The target is 4,5-dioxygenase.

Target sequence: MQRIKGYHAHVYFDASTIDQARVLCEEASRLFPLKMGRVHERPVGPHPDWSCQLSFDPQYIGVVLPWLALYRKGLVIFLHPNTGDELADHTDHAIWMGAMRPLDLSVF

Starting nanobody, numbered sequentially along the chain: QLQLVETGGGLVKPGGSLRLSCVVSGFTFSESFLAWVRQAPGKELEWVSSIFVILDTTYYEDSVKGRFTISTDNAKNTLYLQMSSLKPEDTAVYYCARAKKVPLKDIGKFDHWGQGTQVTVSS

Predicted structure:
């Protein structure tokens, strides 16, 4: 039985939406016990876009997920659990808000 | 300068109803996680109910579910607890509390508290 150890939510953006994304991530960090990562101004890891990672414990999914859905204002968000199976977490377990984006799975 | 002021406590017979109010000032009400916490005589604090105001998401301790309703009036910066079907074991001082970050049920994460209002359920 797989166990969810945490969640990552990746807020995607580009040069024209970076200020919006930064505000969203900073507000999330203010409201929830989560860790806001770096605001990346280039694709990193599997991500095709610029992004910022939000990391939080499983017990907060029920408040973070709906908040992001309501306040993302058109930004694409890639949310996934951390189960120890990185490939599955980025494929079978993925949750996309707004649109699906092509991940670089070769990094796994 | 953050203040929470509870009112509405009193003496009520078993099966009765009571509405508690908590007026909040000094912080942004609409972005708050607010809770009711009670302390019965000789007992430790017990979380009762919470609301995440932004999402209007409510949470209840099992023993009050179906009997108590938490709500807000955002225009008045007021948190309510509607209590019905009251039982003697509901007798307690009821506190209004706020957390800056969403704490769920963790009482230790609430950072501002009111002075409490006494609810007594007795024949």
């Amino acid at each position: 039985m797989q166990r969810i150890k945490g969640y990552h939510a990746h807020v995607y953006f580009d040069a024209s939406t970076i200020d919006q994304a930064r505000v969203l991530c900073e507000e999330a960090s203010r409201l929830f016990p989560l860790k806001m990562g770096r605001v990346h101004e280039r694709p990193v890891g599997p991500h095709p876009d610029w992004s910022c990672q939000l990391s939080f414990d499983p017990q907060y999914i029920g408040v973070v997920l709906p908040w992001l859905a309501l306040y993302r204002k058109g930004l694409v968000i890639f949310l996934h659990p951390n189960t120890g199976d990185e490939l599955a977490d980025h494929t079978d377990h993925a949750i996309w808000m707004g649109a699906m984006r092509p991940l670089d799975l070769s990094v796994f | 300068q953050l203040q929470l002021v509870e009112t509405g406590g009193g003496l009520v017979k078993p099966g009765g109803s009571l509405r508690l109010s908590c007026v909040v000032s000094g912080f942004t009400f609409s972005e708050s996680f607010l809770a009711w916490v009670r302390q019965a005589p000789g007992k430790e604090l017990e979380w009762v109910s919470s609301i995440f105001v932004i999402l209007d998401t409510t949470y209840y301790e099992d023993s009050v579910k179906g009997r108590f309703t938490i709500s807000t009036d955002n225009a008045k910066n007021t948190l309510y607890l509607q209590m019905s079907s009251l039982k003697p074991e509901d007798t307690a001082v009821y506190y209004c509390a706020r957390a800056k970050k969403v704490p769920l049920k963790d009482i230790g994460k609430f950072d501002h508290w009111g002075q409490g209002t006494q609810v007594t359920v007795s024949s």

All structures and binding effects here are computed predictions, not measurements.

## Step 1: E31T

The binder with E31T is predicted to bind about as avidly as the parent, the best design so far, which stays unchanged. This CDR1 replacement trades a salt bridge to target R30 for a faint touch on R30 and L31, and binder I54 and L55 lose some packing. The salt bridge seems dispensable.

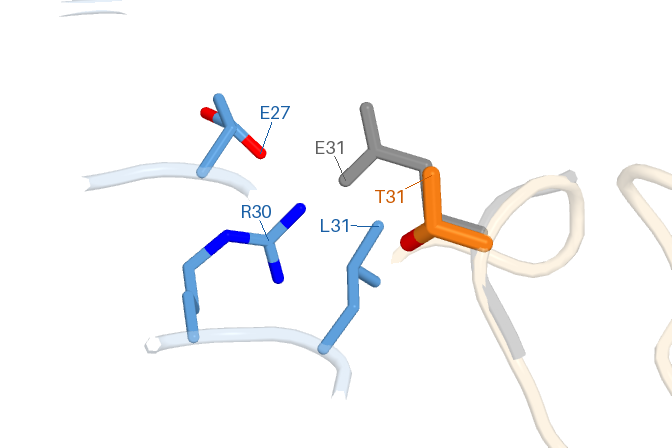
E31T beside target E27, R30 and L31, with the old side chain gray, the new one orange and target residues blue. Dashes in these pictures mark polar contacts in a single prediction; the text counts only contacts that most of the models share.

## Step 2: F52I+L55K

Honestly, the F52I+L55K mutant looks like a large predicted setback. In the parent's CDR2, F52 rests against target F32 and V63, and L55 against V63, P66 and W67. The mutant cannot be placed reliably; a lost ring, a charge on this hydrophobic surface, or both could be responsible.

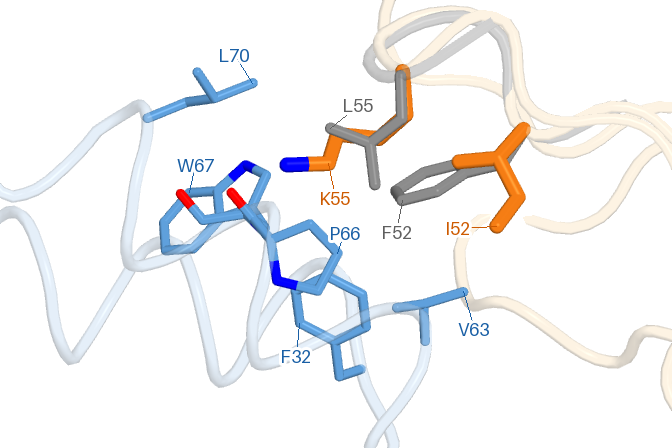
F52I+L55K laid onto the parent's pose, with target F32, V63, P66 and W67.

## Step 3: Y59H

The Y59H variant is a weaker predicted binder than the parent. Binder Y59 in CDR2 only grazes target V63, and histidine makes no lasting contact. So small a difference does not readily explain the loss.

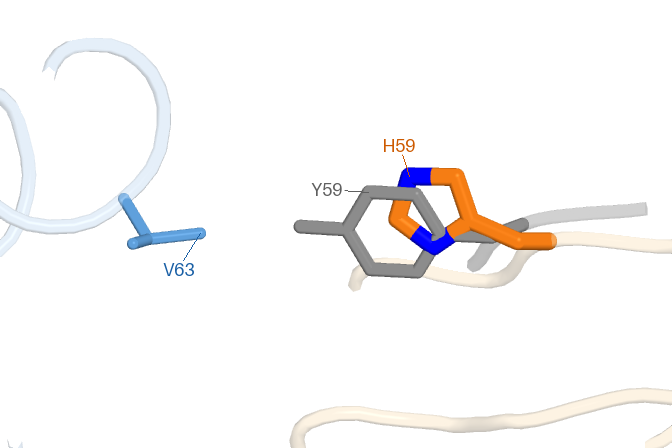
Y59H beside target V63.

## Step 4: T57L+K101F

With T57L+K101F, the binder is expected to bind far less avidly. T57 in CDR2 has no regular partner, whereas K101 in CDR3 hydrogen-bonds to the backbone of target S29 and lies along R30 and L31. Phenylalanine's side chain cannot make that bond, but the pose is uncertain and neither replacement is isolated.

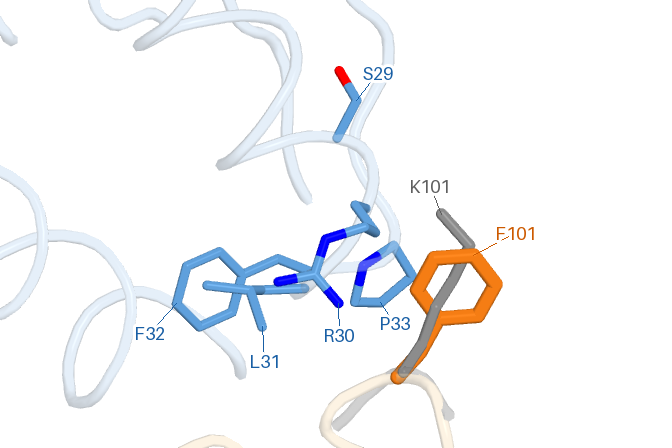
K101F with target S29 through P33.

## Step 5: T57I

The T57I mutant looks like an improvement in the prediction and becomes the parent. Where threonine has no stable contact, isoleucine brushes target G62 and V63, while binder L55 loses its packing against V63. A nonpolar side chain may suit this helical patch, though such light contact is only a partial explanation.

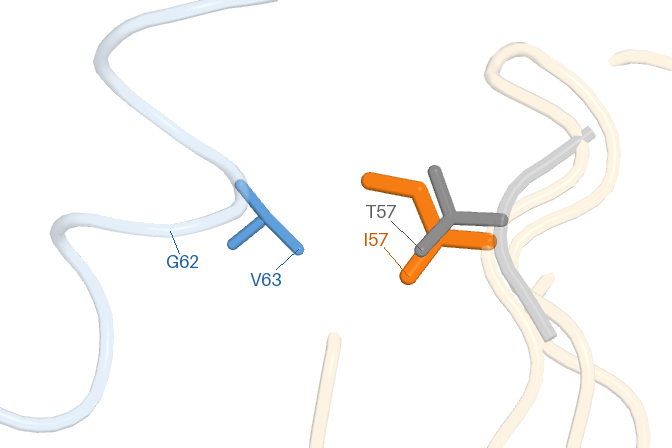
T57I beside target G62 and V63.

## Step 6: K101F+V102A

The K101F+V102A variant is computed to be a much weaker binder than the parent. The lysine that bonds to target S29 goes, as does the neighbouring valine, which meets target F32 and shares a backbone hydrogen bond with L31. No dependable pose emerges, and either loss could matter.

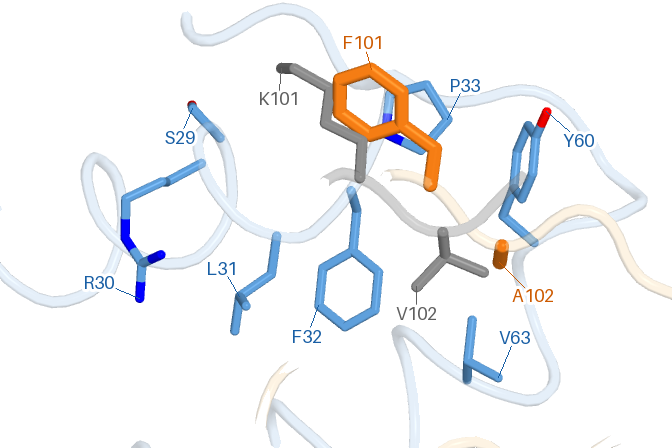
K101F+V102A with target S29 through P33, Y60 and V63.

## Step 7: V102A+L104T

The binder with V102A+L104T is predicted to bind far less avidly. In CDR3, A102 keeps the backbone bond to target L31 but loses F32, and T104 gives up leucine's packing against target Q59 and Y60. Binder L55 shifts from target W67 to V63, and K101 gains F32. Reduced hydrophobic packing at 102 and 104 is the likely cost.

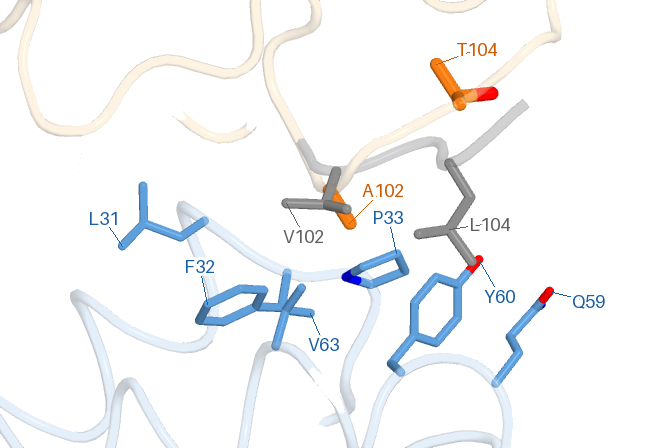
V102A+L104T with target L31, F32, Q59 and Y60.

## Step 8: L104P

Honestly, the modelled L104P mutant looks like a move backward. Proline loses leucine's hold on target Q59 and Y60, probably for lack of reach. Binder I57 now sits against target V63, apparently without compensating.

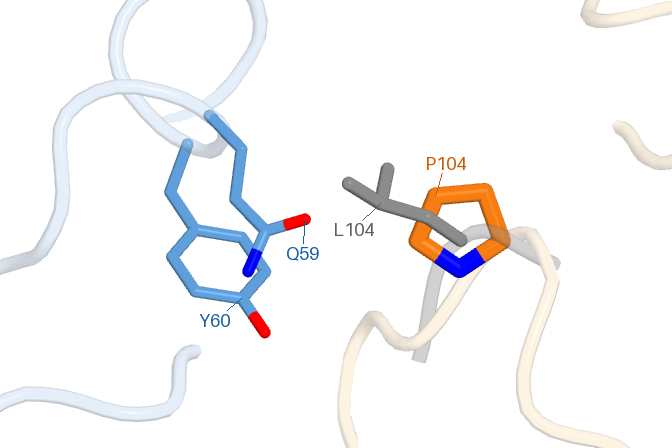
L104P beside target Q59 and Y60.

## Step 9: E31T+P103F

The E31T+P103F variant is a stronger predicted binder, and both replacements carry forward. T31 gives up the salt bridge to target R30 and just skims L31. In CDR3, F103 lies against target P33, where proline has no steady partner. Binder F52, I57 and K101 gain packing against target W67, V63 and F32, respectively. E31T alone is neutral in step 1, which hints at P103F as the source, though the parent differs.

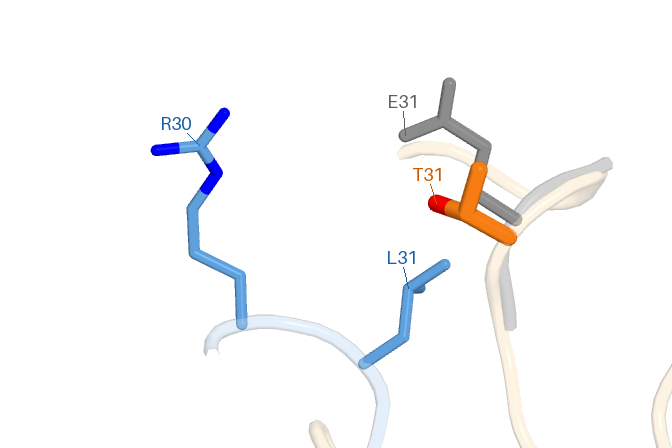
E31T beside target R30 and L31.

## Step 10: F103M+L104W

With F103M+L104W, the binder is expected to bind much less avidly than the parent. Position 103 still meets target P33, and 104 still meets Q59 and Y60, while binder F52 loses target W67. These contacts hardly explain so large a drop. Tryptophan may be too bulky, but its effect is not isolated.

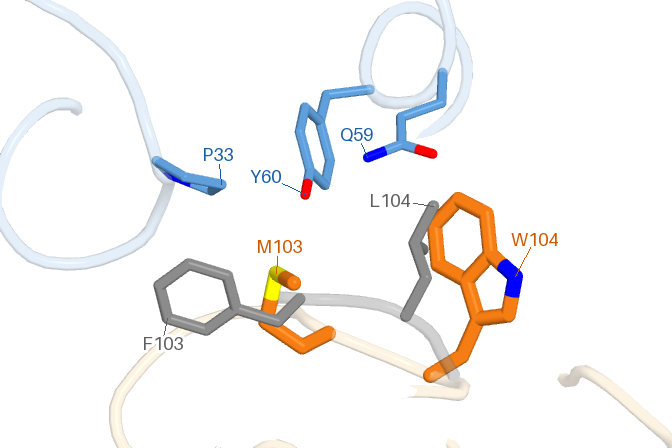
F103M+L104W with target P33, Q59 and Y60.

## Step 11: K101E

The K101E mutant looks like a major loss in predicted binding. The parent's lysine bonds to the backbone of target S29 and runs along R30 through P33; the mutant has no trustworthy placement. Glutamate cannot donate that hydrogen bond, and the backbone carbonyls at this helix end probably disfavor a negative charge.

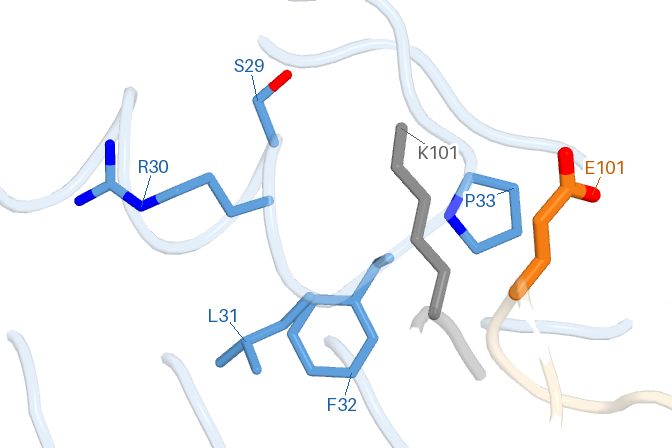
K101E laid onto the parent's pose, with target S29 through P33.

## Step 12: F52L+V102A

The F52L+V102A variant is modelled as a far weaker binder. In the parent, F52 and V102 both contact target F32 and V63, and F52 also reaches W67. Shrinking both may leave this hydrophobic patch poorly covered, although the variant's pose is unresolved.

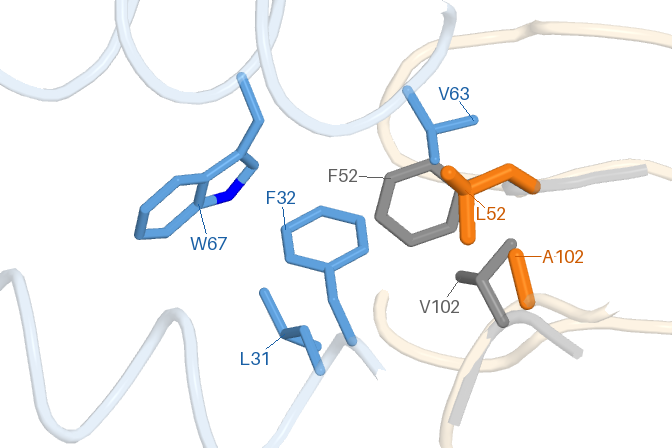
F52L+V102A laid onto the parent's pose, with target L31, F32, V63 and W67.

## Step 13: I54L

The binder with I54L is predicted to bind more avidly and becomes the parent. In CDR2, isoleucine only grazes target Y71, whereas leucine settles against it; binder F52 meanwhile loses target W67. The two side chains are the same size, so branching farther from the backbone probably gives a better fit against the tyrosine.

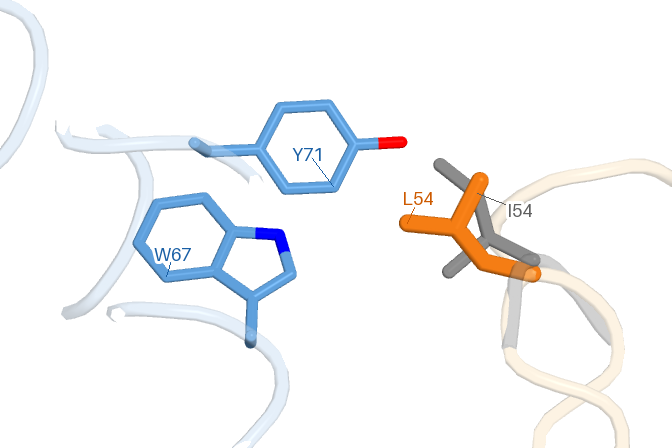
I54L beside target W67 and Y71.

## Step 14: F103V

Honestly, the F103V mutant looks like a wash in the prediction, and the parent keeps F103. Valine loses the packing against target P33 at no clear cost, so that contact alone is unlikely to explain the gain in step 9. Removing proline's backbone constraint may matter instead.

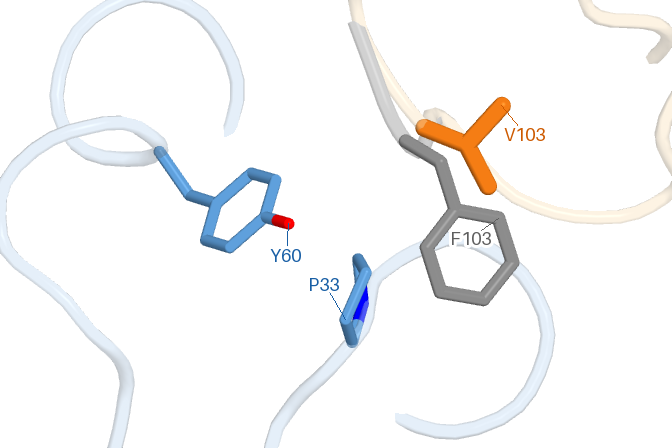
F103V with target P33 and Y60.

## Step 15: K101Y+V102I

The K101Y+V102I variant is a much weaker predicted binder than the parent. It removes the amine that bonds to target S29 and enlarges the side chain facing target F32 and V63. Either could disturb CDR3, but the new contacts cannot be assigned with confidence.

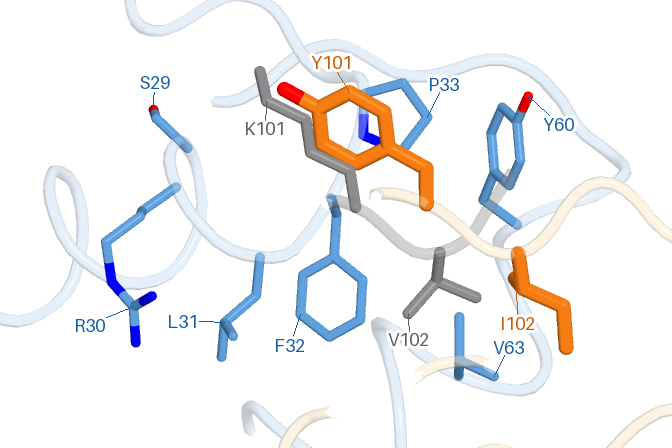
K101Y+V102I with target S29 through P33, Y60 and V63.

## Step 16: L104Y

With L104Y, the binder is expected to bind less avidly. Tyrosine merely brushes target Q59 and Y60, where leucine fits closely. Since both smaller and larger replacements fare poorly, this site seems to prefer a medium-sized aliphatic side chain.

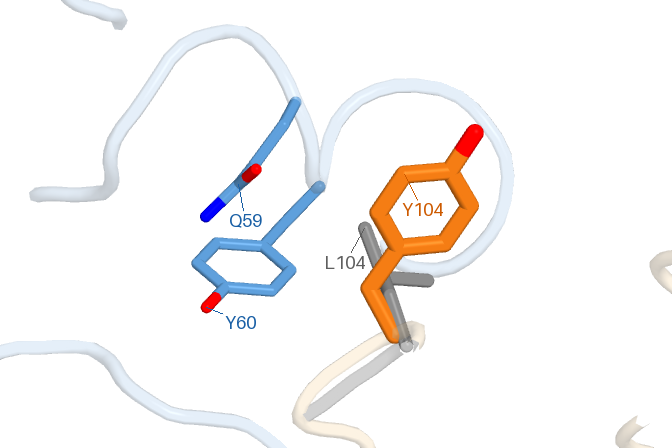
L104Y beside target Q59 and Y60.

## Step 17: F52K+I57L

The F52K+I57L mutant looks like a severe predicted setback. The parent's F52 covers target F32, and I57 covers V63; the mutant finds no convincing pose. A charge beside that aromatic ring is a plausible cause, but the change of shape at 57 may contribute.

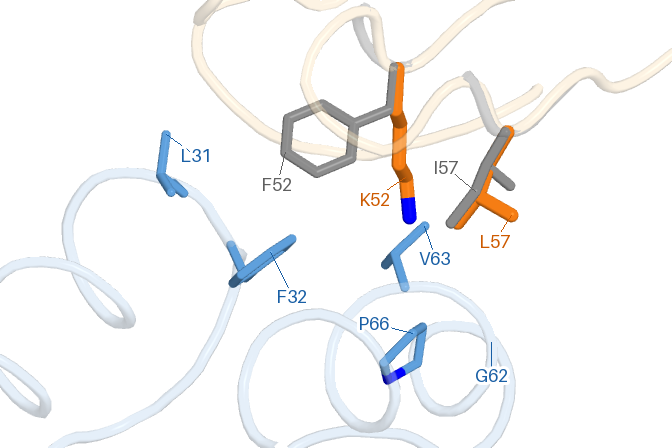
F52K+I57L laid onto the parent's pose, with target F32, G62 and V63.

## Step 18: V102I

The V102I variant is computed to be a weaker binder than the parent. Isoleucine keeps the backbone bond to target L31 and the contact with F32 but loses V63, and binder K101 loses its packing against target R30 and L31. One extra carbon may be enough to shift the loop.

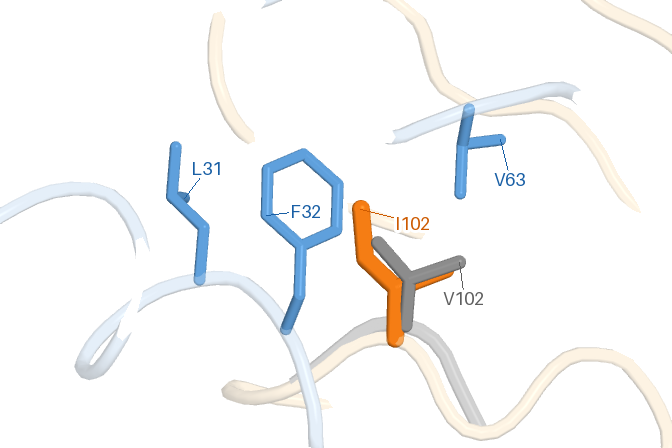
V102I with target L31, F32 and V63.

## The resulting design

The best design is the step 13 variant, carrying E31T+I54L+T57I+P103F. It is predicted to bind far better than the starting nanobody, and its interface is modelled with confidence.

Final sequence: QLQLVETGGGLVKPGGSLRLSCVVSGFTFSTSFLAWVRQAPGKELEWVSSIFVLLDITYYEDSVKGRFTISTDNAKNTLYLQMSSLKPEDTAVYYCARAKKVFLKDIGKFDHWGQGTQVTVSS

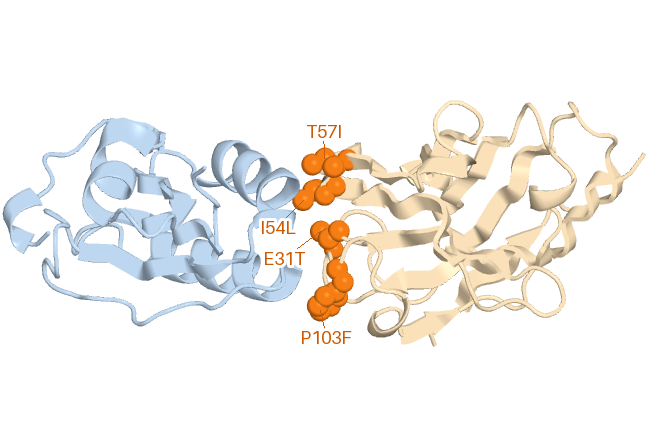
The whole final complex, with the target pale blue, the binder pale orange and the side chains that differ from the start as orange spheres.

## What the target wants

The predictions favor a largely hydrophobic interface built from the binder's CDR2 and CDR3. In CDR3, they prefer lysine at 101, bonding to the backbone of target S29, and valine at 102, pairing with the backbone of target L31 while fitting against F32 and V63. Leucine at 104 suits target Q59 and Y60. Position 103 accepts phenylalanine or valine, and the CDR1 salt bridge from 31 appears optional.

In CDR2, they favor leucine at 54 against target Y71 and isoleucine at 57 against target V63. They also support keeping binder F52 on target F32 and binder L55 on target P66 and W67, though these two are replaced only in paired changes. Binder Y59 is preferred over histidine for unclear reasons.

The predictions argue against glutamate at 101, isoleucine at 102, and proline or tyrosine at 104. On the less direct evidence of paired replacements, they also discourage aromatics at 101, alanine at 102, threonine or tryptophan at 104, smaller side chains at 52, and lysine at 52 or 55.